# A minibinder against a bacterial peptidoglycan recognition protein domain

A phenylalanine on a β-strand marks this site, in a hydrophobic patch of isoleucines and leucines bordered by serines and charged residues. The target is a bacterial protein containing a peptidoglycan recognition protein family domain, and the binder is a helical miniprotein of 75 residues.

Target sequence: MRTIKLIVIHCSDTESGKDYSVEDITSWHKQRGFRTIGYHFLIHPDGEIDGAKQGCRSIPEIGAHVRGYNRASIGICYIGGLLYSEPADTRTPAQIDALRCLIKSLESIYPEIEIVGHRDLSVDLNGDGVIQKQEWMKECPSFDVKTEL

Starting binder: QKGRDLSDEEVREIARRFAEGMAGLTPRMQALETDIAFEEYQKFSLESLERIRDAMPEGPARDAQREVIDRRLAQ

In silico complex, binder last:
Amino acid sequence: MRTIKLIVIHCSDTESGKDYSVEDITSWHKQRGFRTIGYHFLIHPDGEIDGAKQGCRSIPEIGAHVRGYNRASIGICYIGGLLYSEPADTRTPAQIDALRCLIKSLESIYPEIEIVGHRDLSVDLNGDGVIQKQEWMKECPSFDVKTEL
Amino acid sequence: QKGRDLSDEEVREIARRFAEGMAGLTPRMQALETDIAFEEYQKFSLESLERIRDAMPEGPARDAQREVIDRRLAQ
Repeated sequence: MRTIKLIVIHCSDTESGKDYSVEDITSWHKQRGFRTIGYHFLIHPDGEIDGAKQGCRSIPEIGAHVRGYNRASIGICYIGGLLYSEPADTRTPAQIDALRCLIKSLESIYPEIEIVGHRDLSVDLNGDGVIQKQEWMKECPSFDVKTEL
Repeated sequence: QKGRDLSDEEVREIARRFAEGMAGLTPRMQALETDIAFEEYQKFSLESLERIRDAMPEGPARDAQREVIDRRLAQ
């Protein structure tokens, strides 16, 4: 049984106003070499939450959503993150509410769990030359989890 | 049967937190939290799951814990 210490919030890096299924995300992740969708929860623009019953990873299963932190974390992805192809907080009111409710539920079960955004985990303060990759990592989930949840 | 046995303090704290987490949730969110609890609580012994249920007043959280136990027994 893995020990869960962390919730990591992601976005799908997709255009505002578009929706995608668990099957769509699964296809994209398989193309990257993952066995299946790497997230435990997926939050649609209408606020619907997909979990293990809908094809996401079950909580006991190690995710594939953040290098170096998968074993100890739950991955939550909201559909969105781009507005006119630029990083932006595209969370709908329904997604904001669903995310808060899901986090409250997880905190009731994991009382000391820490909540971070994907970009909060990959800061390289030594500045050594992979600026485009670091910029992509710095943007997901395209809002500040610590102040804007 | 299988899984870790919980101390009395752990049972009380888990029951309290689960009841607090369920308070004020819509039925849809209560069902989701029940699913989360089912998956996470598989690490605990069946006796401990029953003690968690028994530590809760009647209400949505106790109902959810009954469902967790029922699903465990159906596996």

Every structure and every verdict on binding here comes from computation rather than experiment.

At the start, binder helix 2 lays Met29, Leu32 and Ile36 across the patch, which includes target Phe41, Ile49, Ile59, Leu106 and Ile109. Each design is made from the incumbent, the best binder so far, and compared with it. A mutation is carried forward only if its design becomes the incumbent.

## The charged rim

The first design carries E40M, and predicted affinity decreases sharply. Binder Glu40, on helix 2, lies against target Ile109 and Tyr110 and hydrogen-bonds to the tyrosine. With methionine, the binder cannot be placed reliably. Methionine offers nonpolar surface but no carboxylate, which suggests that the hydrogen bond matters.

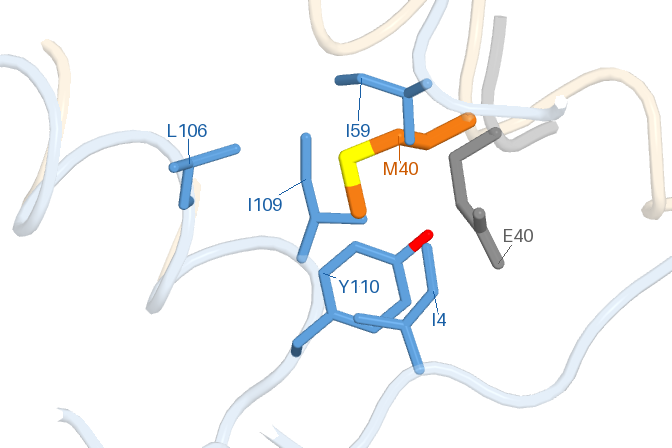
E40M near target Ile109 and Tyr110, with the old side chain in gray, the new one in orange and target residues in blue. These views use one predicted model apiece and draw its polar contacts as dashes; some don't hold up in repeat predictions, and the text doesn't count them.

R71W, on helix 4, is predicted to be harmful. Binder Arg71 sits near target Lys53, so removing its positive charge might be expected to relieve repulsion. Yet the tryptophan variant has no dependable position on the target, and the contacts do not reveal why.

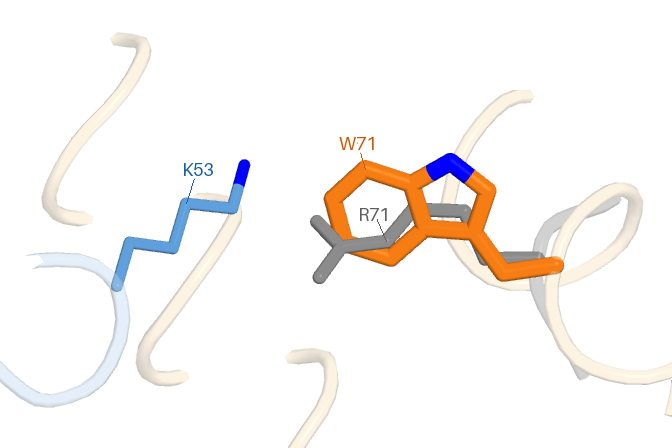
R71W beside target Lys53.

With R28L, predicted binding is greatly reduced. Binder Arg28, on helix 2, rests against target Glu48 and forms a salt bridge with it. Leucine cannot pair with a carboxylate, a likely reason that the modelled complex becomes uncertain.

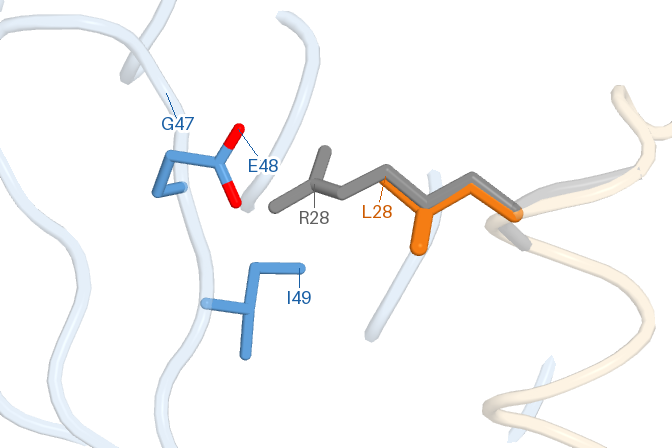
R28L laid onto the earlier design's pose, with target Gly47, Glu48 and Ile49.

## The loop after helix 1

Next comes A23R, and predicted affinity increases. Alanine and arginine both hydrogen-bond to target Lys104 through the binder backbone, so the new side chain adds no direct contact. Nearby, binder Arg17 gains a hydrogen bond to the backbone of target Ser108, so the benefit may come from a small shift in how helix 1 sits. This design becomes the incumbent.

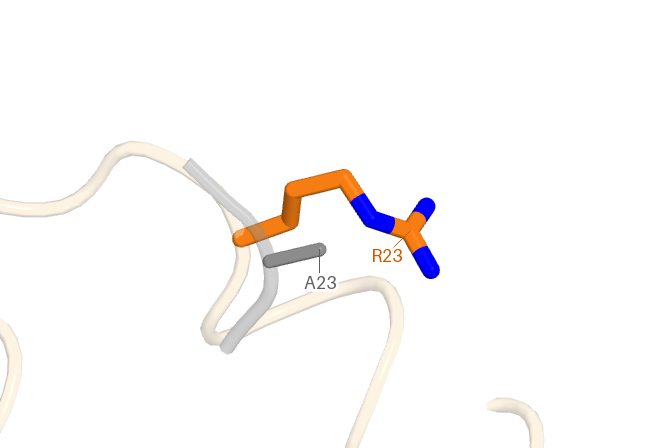
A23R, with no target residue close enough to be drawn.

## Opposite target Lys53

D35Q leaves predicted binding essentially unchanged. Binder Asp35, on helix 2, forms a salt bridge with target Lys53, whereas glutamine touches the lysine without pairing charges. Binder Glu39 also trades contact with target Pro60 for Ser58. The incumbent keeps its aspartate.

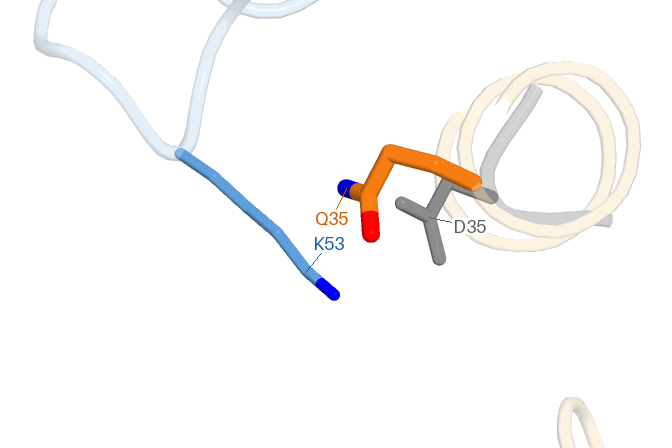
D35Q next to target Lys53.

D35S is predicted to be harmless, though it brings no gain and is not kept. The short serine makes no lasting contact with the target. The salt bridge therefore seems to contribute little, perhaps because water competes well for both charges.

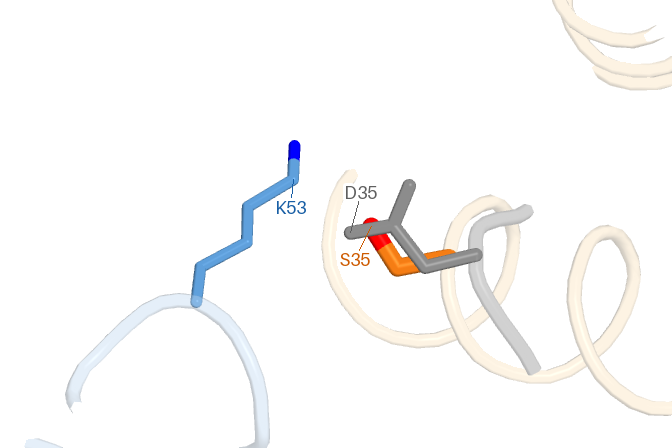
D35S with target Lys53.

## Along helices 1 and 2

After E20M, predicted affinity is about the same. Binder Glu20, on helix 1, only grazes target Lys104, and methionine does likewise. The position appears too peripheral for this change to register, and glutamate stays.

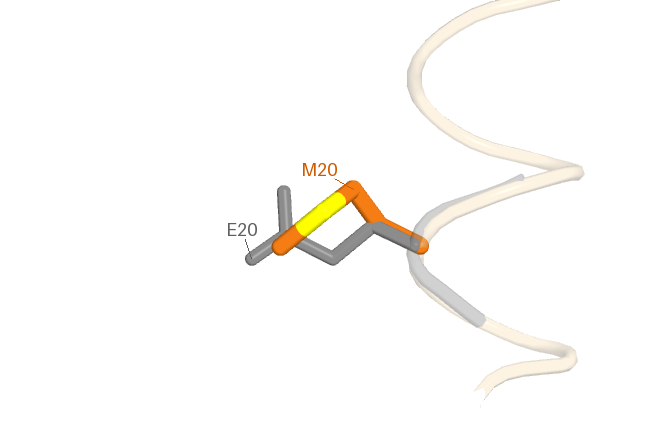
E20M, with no target residue within drawing range.

A37K reduces predicted binding severely. Binder Ala37, on helix 2, lightly brushes target Ile109, and with lysine no convincing complex emerges. A long, charged side chain probably finds neither room nor enough water beside that hydrophobic residue.

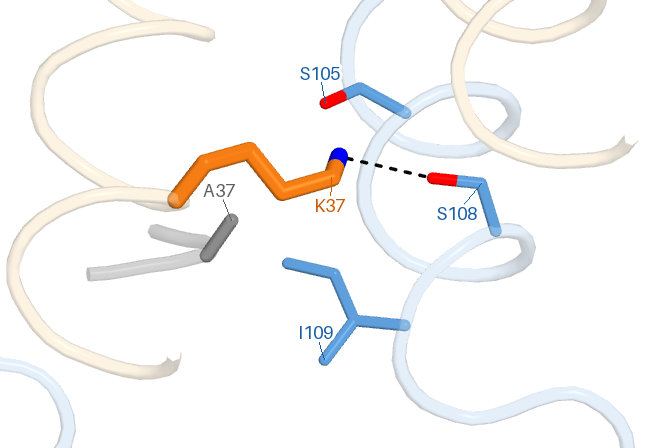
A37K facing target Ser105, Ser108 and Ile109.

R28E is predicted to be very harmful. The salt bridge from binder Arg28 to target Glu48 disappears, and the new glutamate, presumably repelled, holds no stable contact. Since both neutral leucine and acidic glutamate fare badly, positive charge appears to be what this position needs.

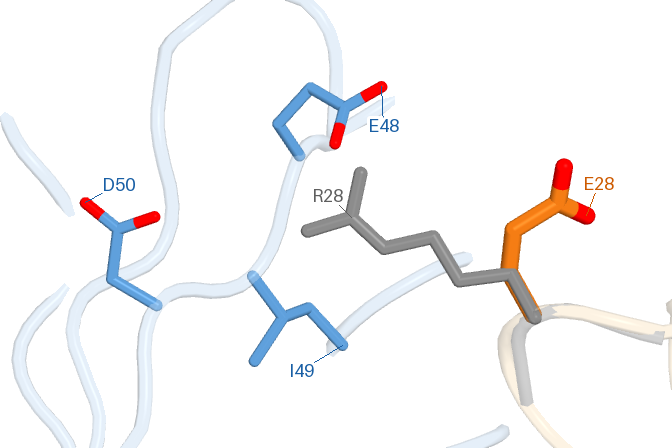
R28E near target Glu48, Ile49 and Asp50.

## The hydrophobic patch

The next design carries I36L, and predicted affinity decreases steeply. Binder Ile36 nestles among target Phe41, Ile59, Leu106 and Ile109, while the leucine variant cannot be positioned with confidence. Leucine has the same atoms but branches one carbon farther from the backbone, so the pocket seems to select for shape as well as hydrophobicity.

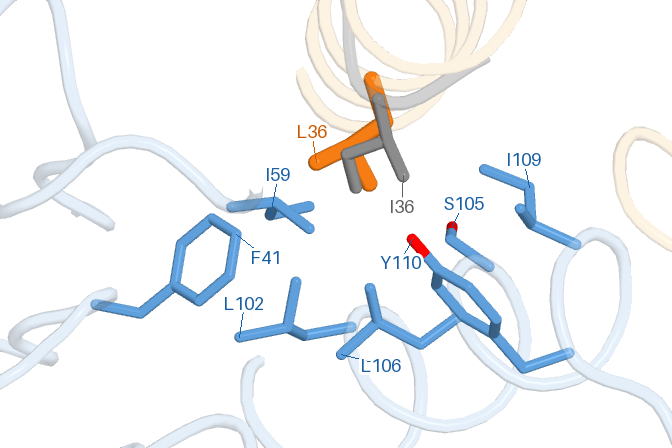
I36L among target Phe41, Ile59, Leu106 and Ile109.

With I36T, predicted binding is much reduced, and the binder's placement is again in doubt. Threonine keeps the β-branch but is shorter and carries a hydroxyl. It probably underfills the pocket and buries a polar group among nonpolar neighbours. Branching alone is evidently not enough.

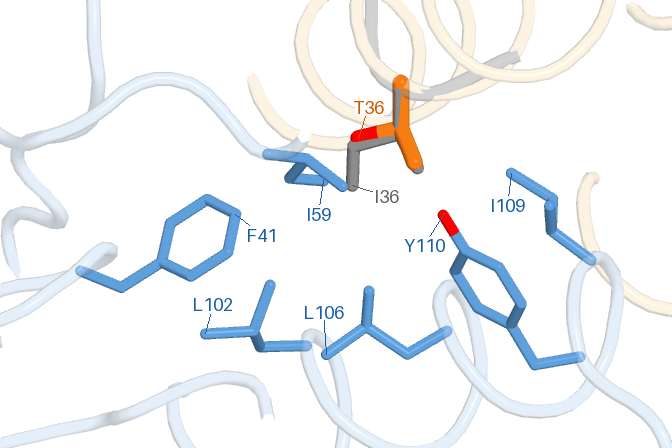
I36T laid onto the earlier design's pose, with target Phe41, Ile59, Leu106 and Ile109.

## The loop and helix 4

L25Q is predicted to be helpful. Binder Leu25, in the loop, only skims target Ser105. Glutamine instead lies against target Cys101 and hydrogen-bonds to its backbone. An amide can make this bond where a hydrocarbon cannot, which plausibly fastens the loop to the target helix. The new incumbent carries A23R+L25Q.

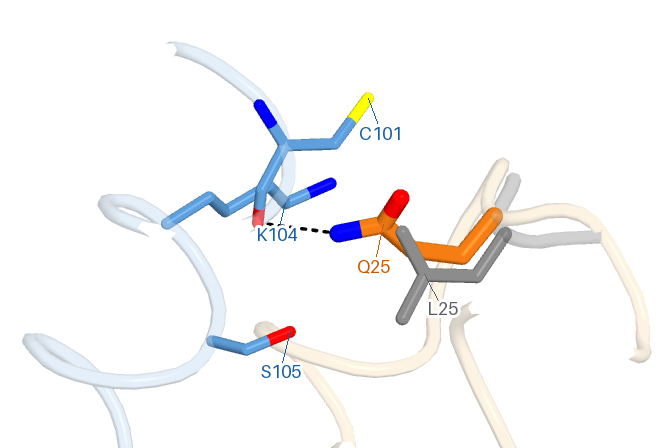
L25Q alongside target Cys101, Lys104 and Ser105.

Predicted affinity decreases with R23Y. Tyrosine keeps the same backbone hydrogen bond to target Lys104 that arginine and alanine make, so direct contacts do not explain the loss. Binder Arg23 stays.

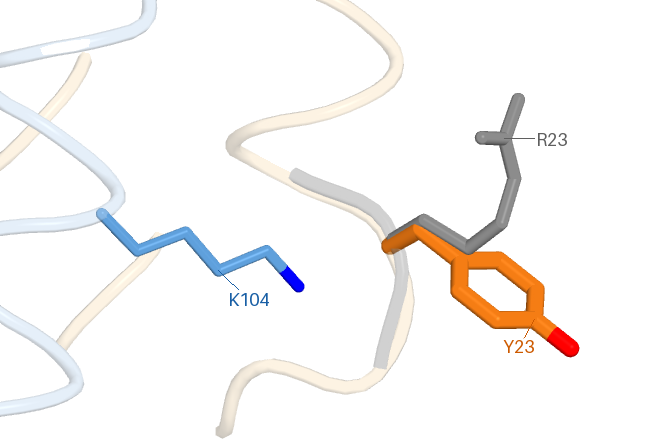
R23Y near target Lys104.

V68I, on helix 4, improves predicted binding. Neither valine nor isoleucine is in sustained contact with the target, but binder Ala37 now settles against target Ile109. The extra carbon may adjust the binder's own packing and so the presentation of helix 2. The incumbent is now A23R+L25Q+V68I.

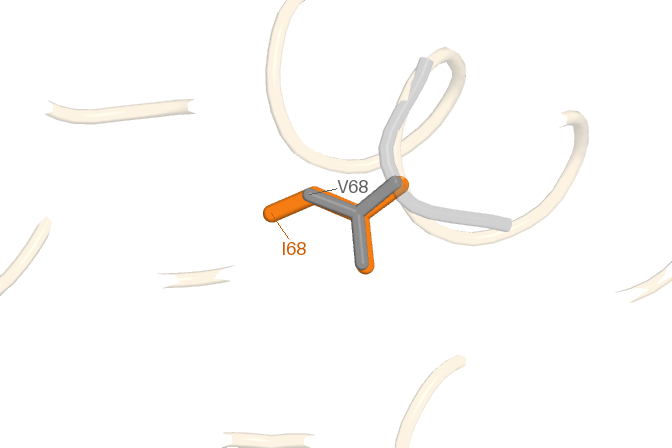
V68I, with no target residue near enough to appear.

Q25L restores the starting residue, and predicted affinity decreases substantially. Leucine still touches target Cys101 but cannot hydrogen-bond to its backbone, and binder Met29 loses contact with target Leu102. This supports the inference that glutamine's value lies in its polar bond more than in simple proximity.

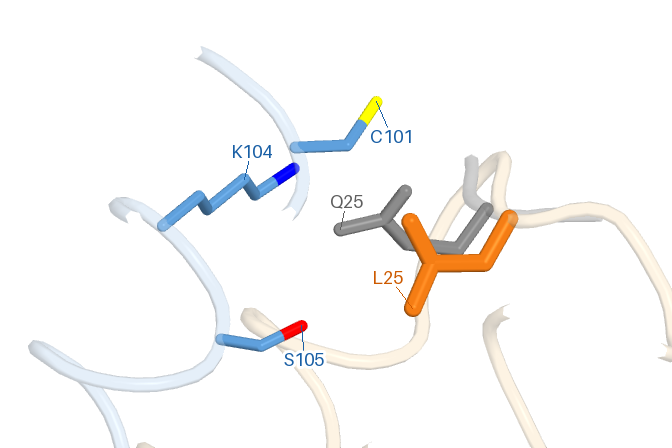
Q25L with target Cys101, Lys104 and Ser105.

## Over the target's strands

L32S is predicted to be strongly harmful. In the incumbent, binder Leu32 covers target Phe41 and Ile49. With serine, the arrangement of the two chains becomes unreliable, probably because a small polar group cannot bury those hydrophobic side chains.

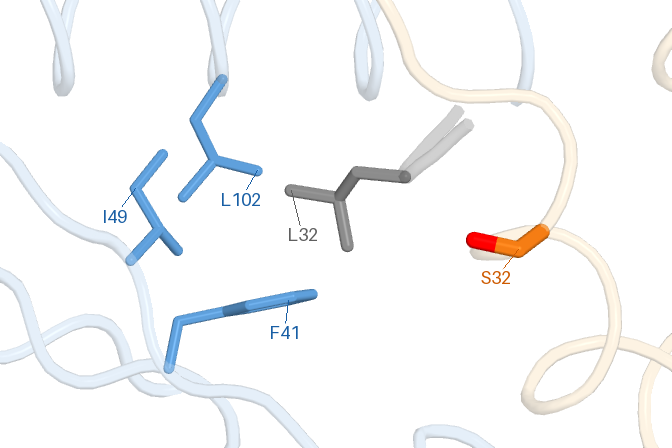
L32S laid onto the earlier design's pose, with target Phe41, Ile49 and Leu102.

For D35F, predicted binding is reduced. The binder exchanges its salt bridge to target Lys53 for contact with target Phe41, and other contacts shift. Binder Phe18 reaches target Ile109, Arg28 bonds to the backbone of target Gly47, and Arg17 swaps packing against target Ser108 for a backbone hydrogen bond. Meanwhile, binder Arg23 and Gln25 lose their hydrogen bonds to the target. Since glutamine and serine give up the salt bridge harmlessly, the likelier cause is a bulky ring that reseats the binder at the loop's expense.

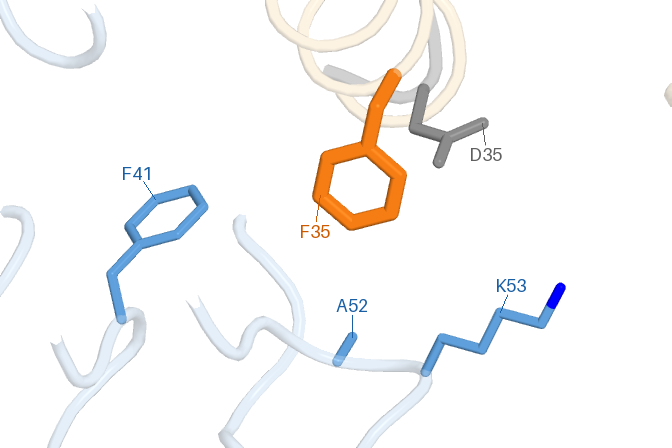
D35F near target Phe41, Ala52 and Lys53.

## Facing the target's helical serines

G21W brings a large decrease in predicted affinity. Binder Gly21, on helix 1, makes only glancing contact with target Lys104, Ser105 and Ser108, and tryptophan presses against all of them. Binder Arg28, Leu32 and Glu33 also gain contacts, but Arg17 no longer rests on target Ser108, and the loop's hydrogen bonds to target Lys104 and Cys101 vanish. The indole may act as a wedge that lifts the loop away, costing more than the added surface returns.

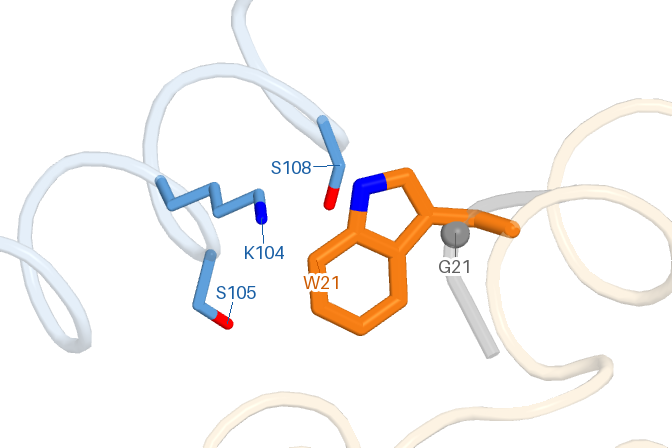
G21W with the old binder laid onto the new pose, beside target Lys104, Ser105 and Ser108.

With E33Y, predicted binding is heavily reduced. Binder Glu33 hydrogen-bonds to target Ser105 and Ser108. Tyrosine lies across these serines and target Ile109 but bonds only to Ser108, and binder Ala37 loses its contact with Ile109. A compact carboxylate seems better suited to bridging neighbouring hydroxyls than a bulky phenol.

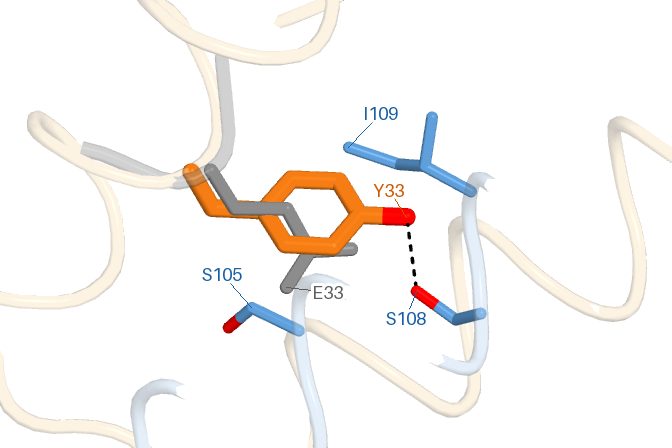
E33Y against target Ser105, Ser108 and Ile109.

## The whole interface

The best design overall is A23R+L25Q+V68I. Its predicted binding is greatly improved over the start, and its interface is modelled with confidence.

Final binder: QKGRDLSDEEVREIARRFAEGMRGQTPRMQALETDIAFEEYQKFSLESLERIRDAMPEGPARDAQREIIDRRLAQ

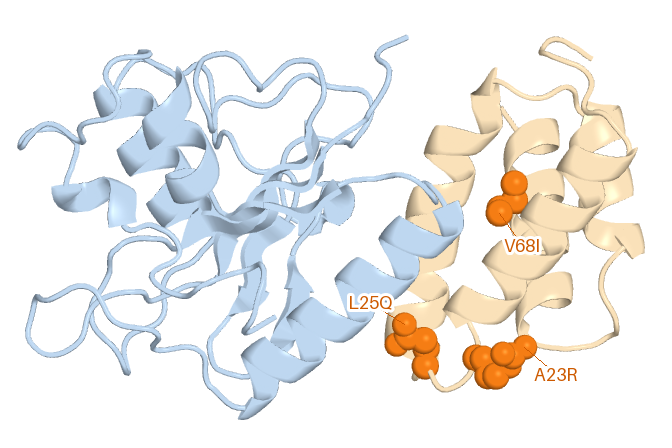
The final complex, with the target in pale blue, the binder in pale orange and the side chains of A23R+L25Q+V68I as orange spheres.

The predictions favor a binder whose helix 2 covers the patch around target Phe41 with hydrophobic side chains: Met29, Leu32 and a closely fitting Ile36. Around these they favor specific polar partners, with binder Arg28 pairing with target Glu48, Glu33 bridging target Ser105 and Ser108, and Glu40 bonding to target Tyr110. In the loop, glutamine at 25 is preferred, apparently for its bond to the backbone of target Cys101. Binder Arg23 and Ile68 seem to help indirectly.

Binder position 20 tolerates methionine, and position 35 accepts neutral polar side chains. The predictions argue against bulk at 21 or 37, aromatic rings at 23, 33, 35 or 71, loss of charge at 28 or 40, small polar residues at 32 or 36, and even leucine at 36. They also disfavor new contacts that come at the cost of the loop's hydrogen bonds.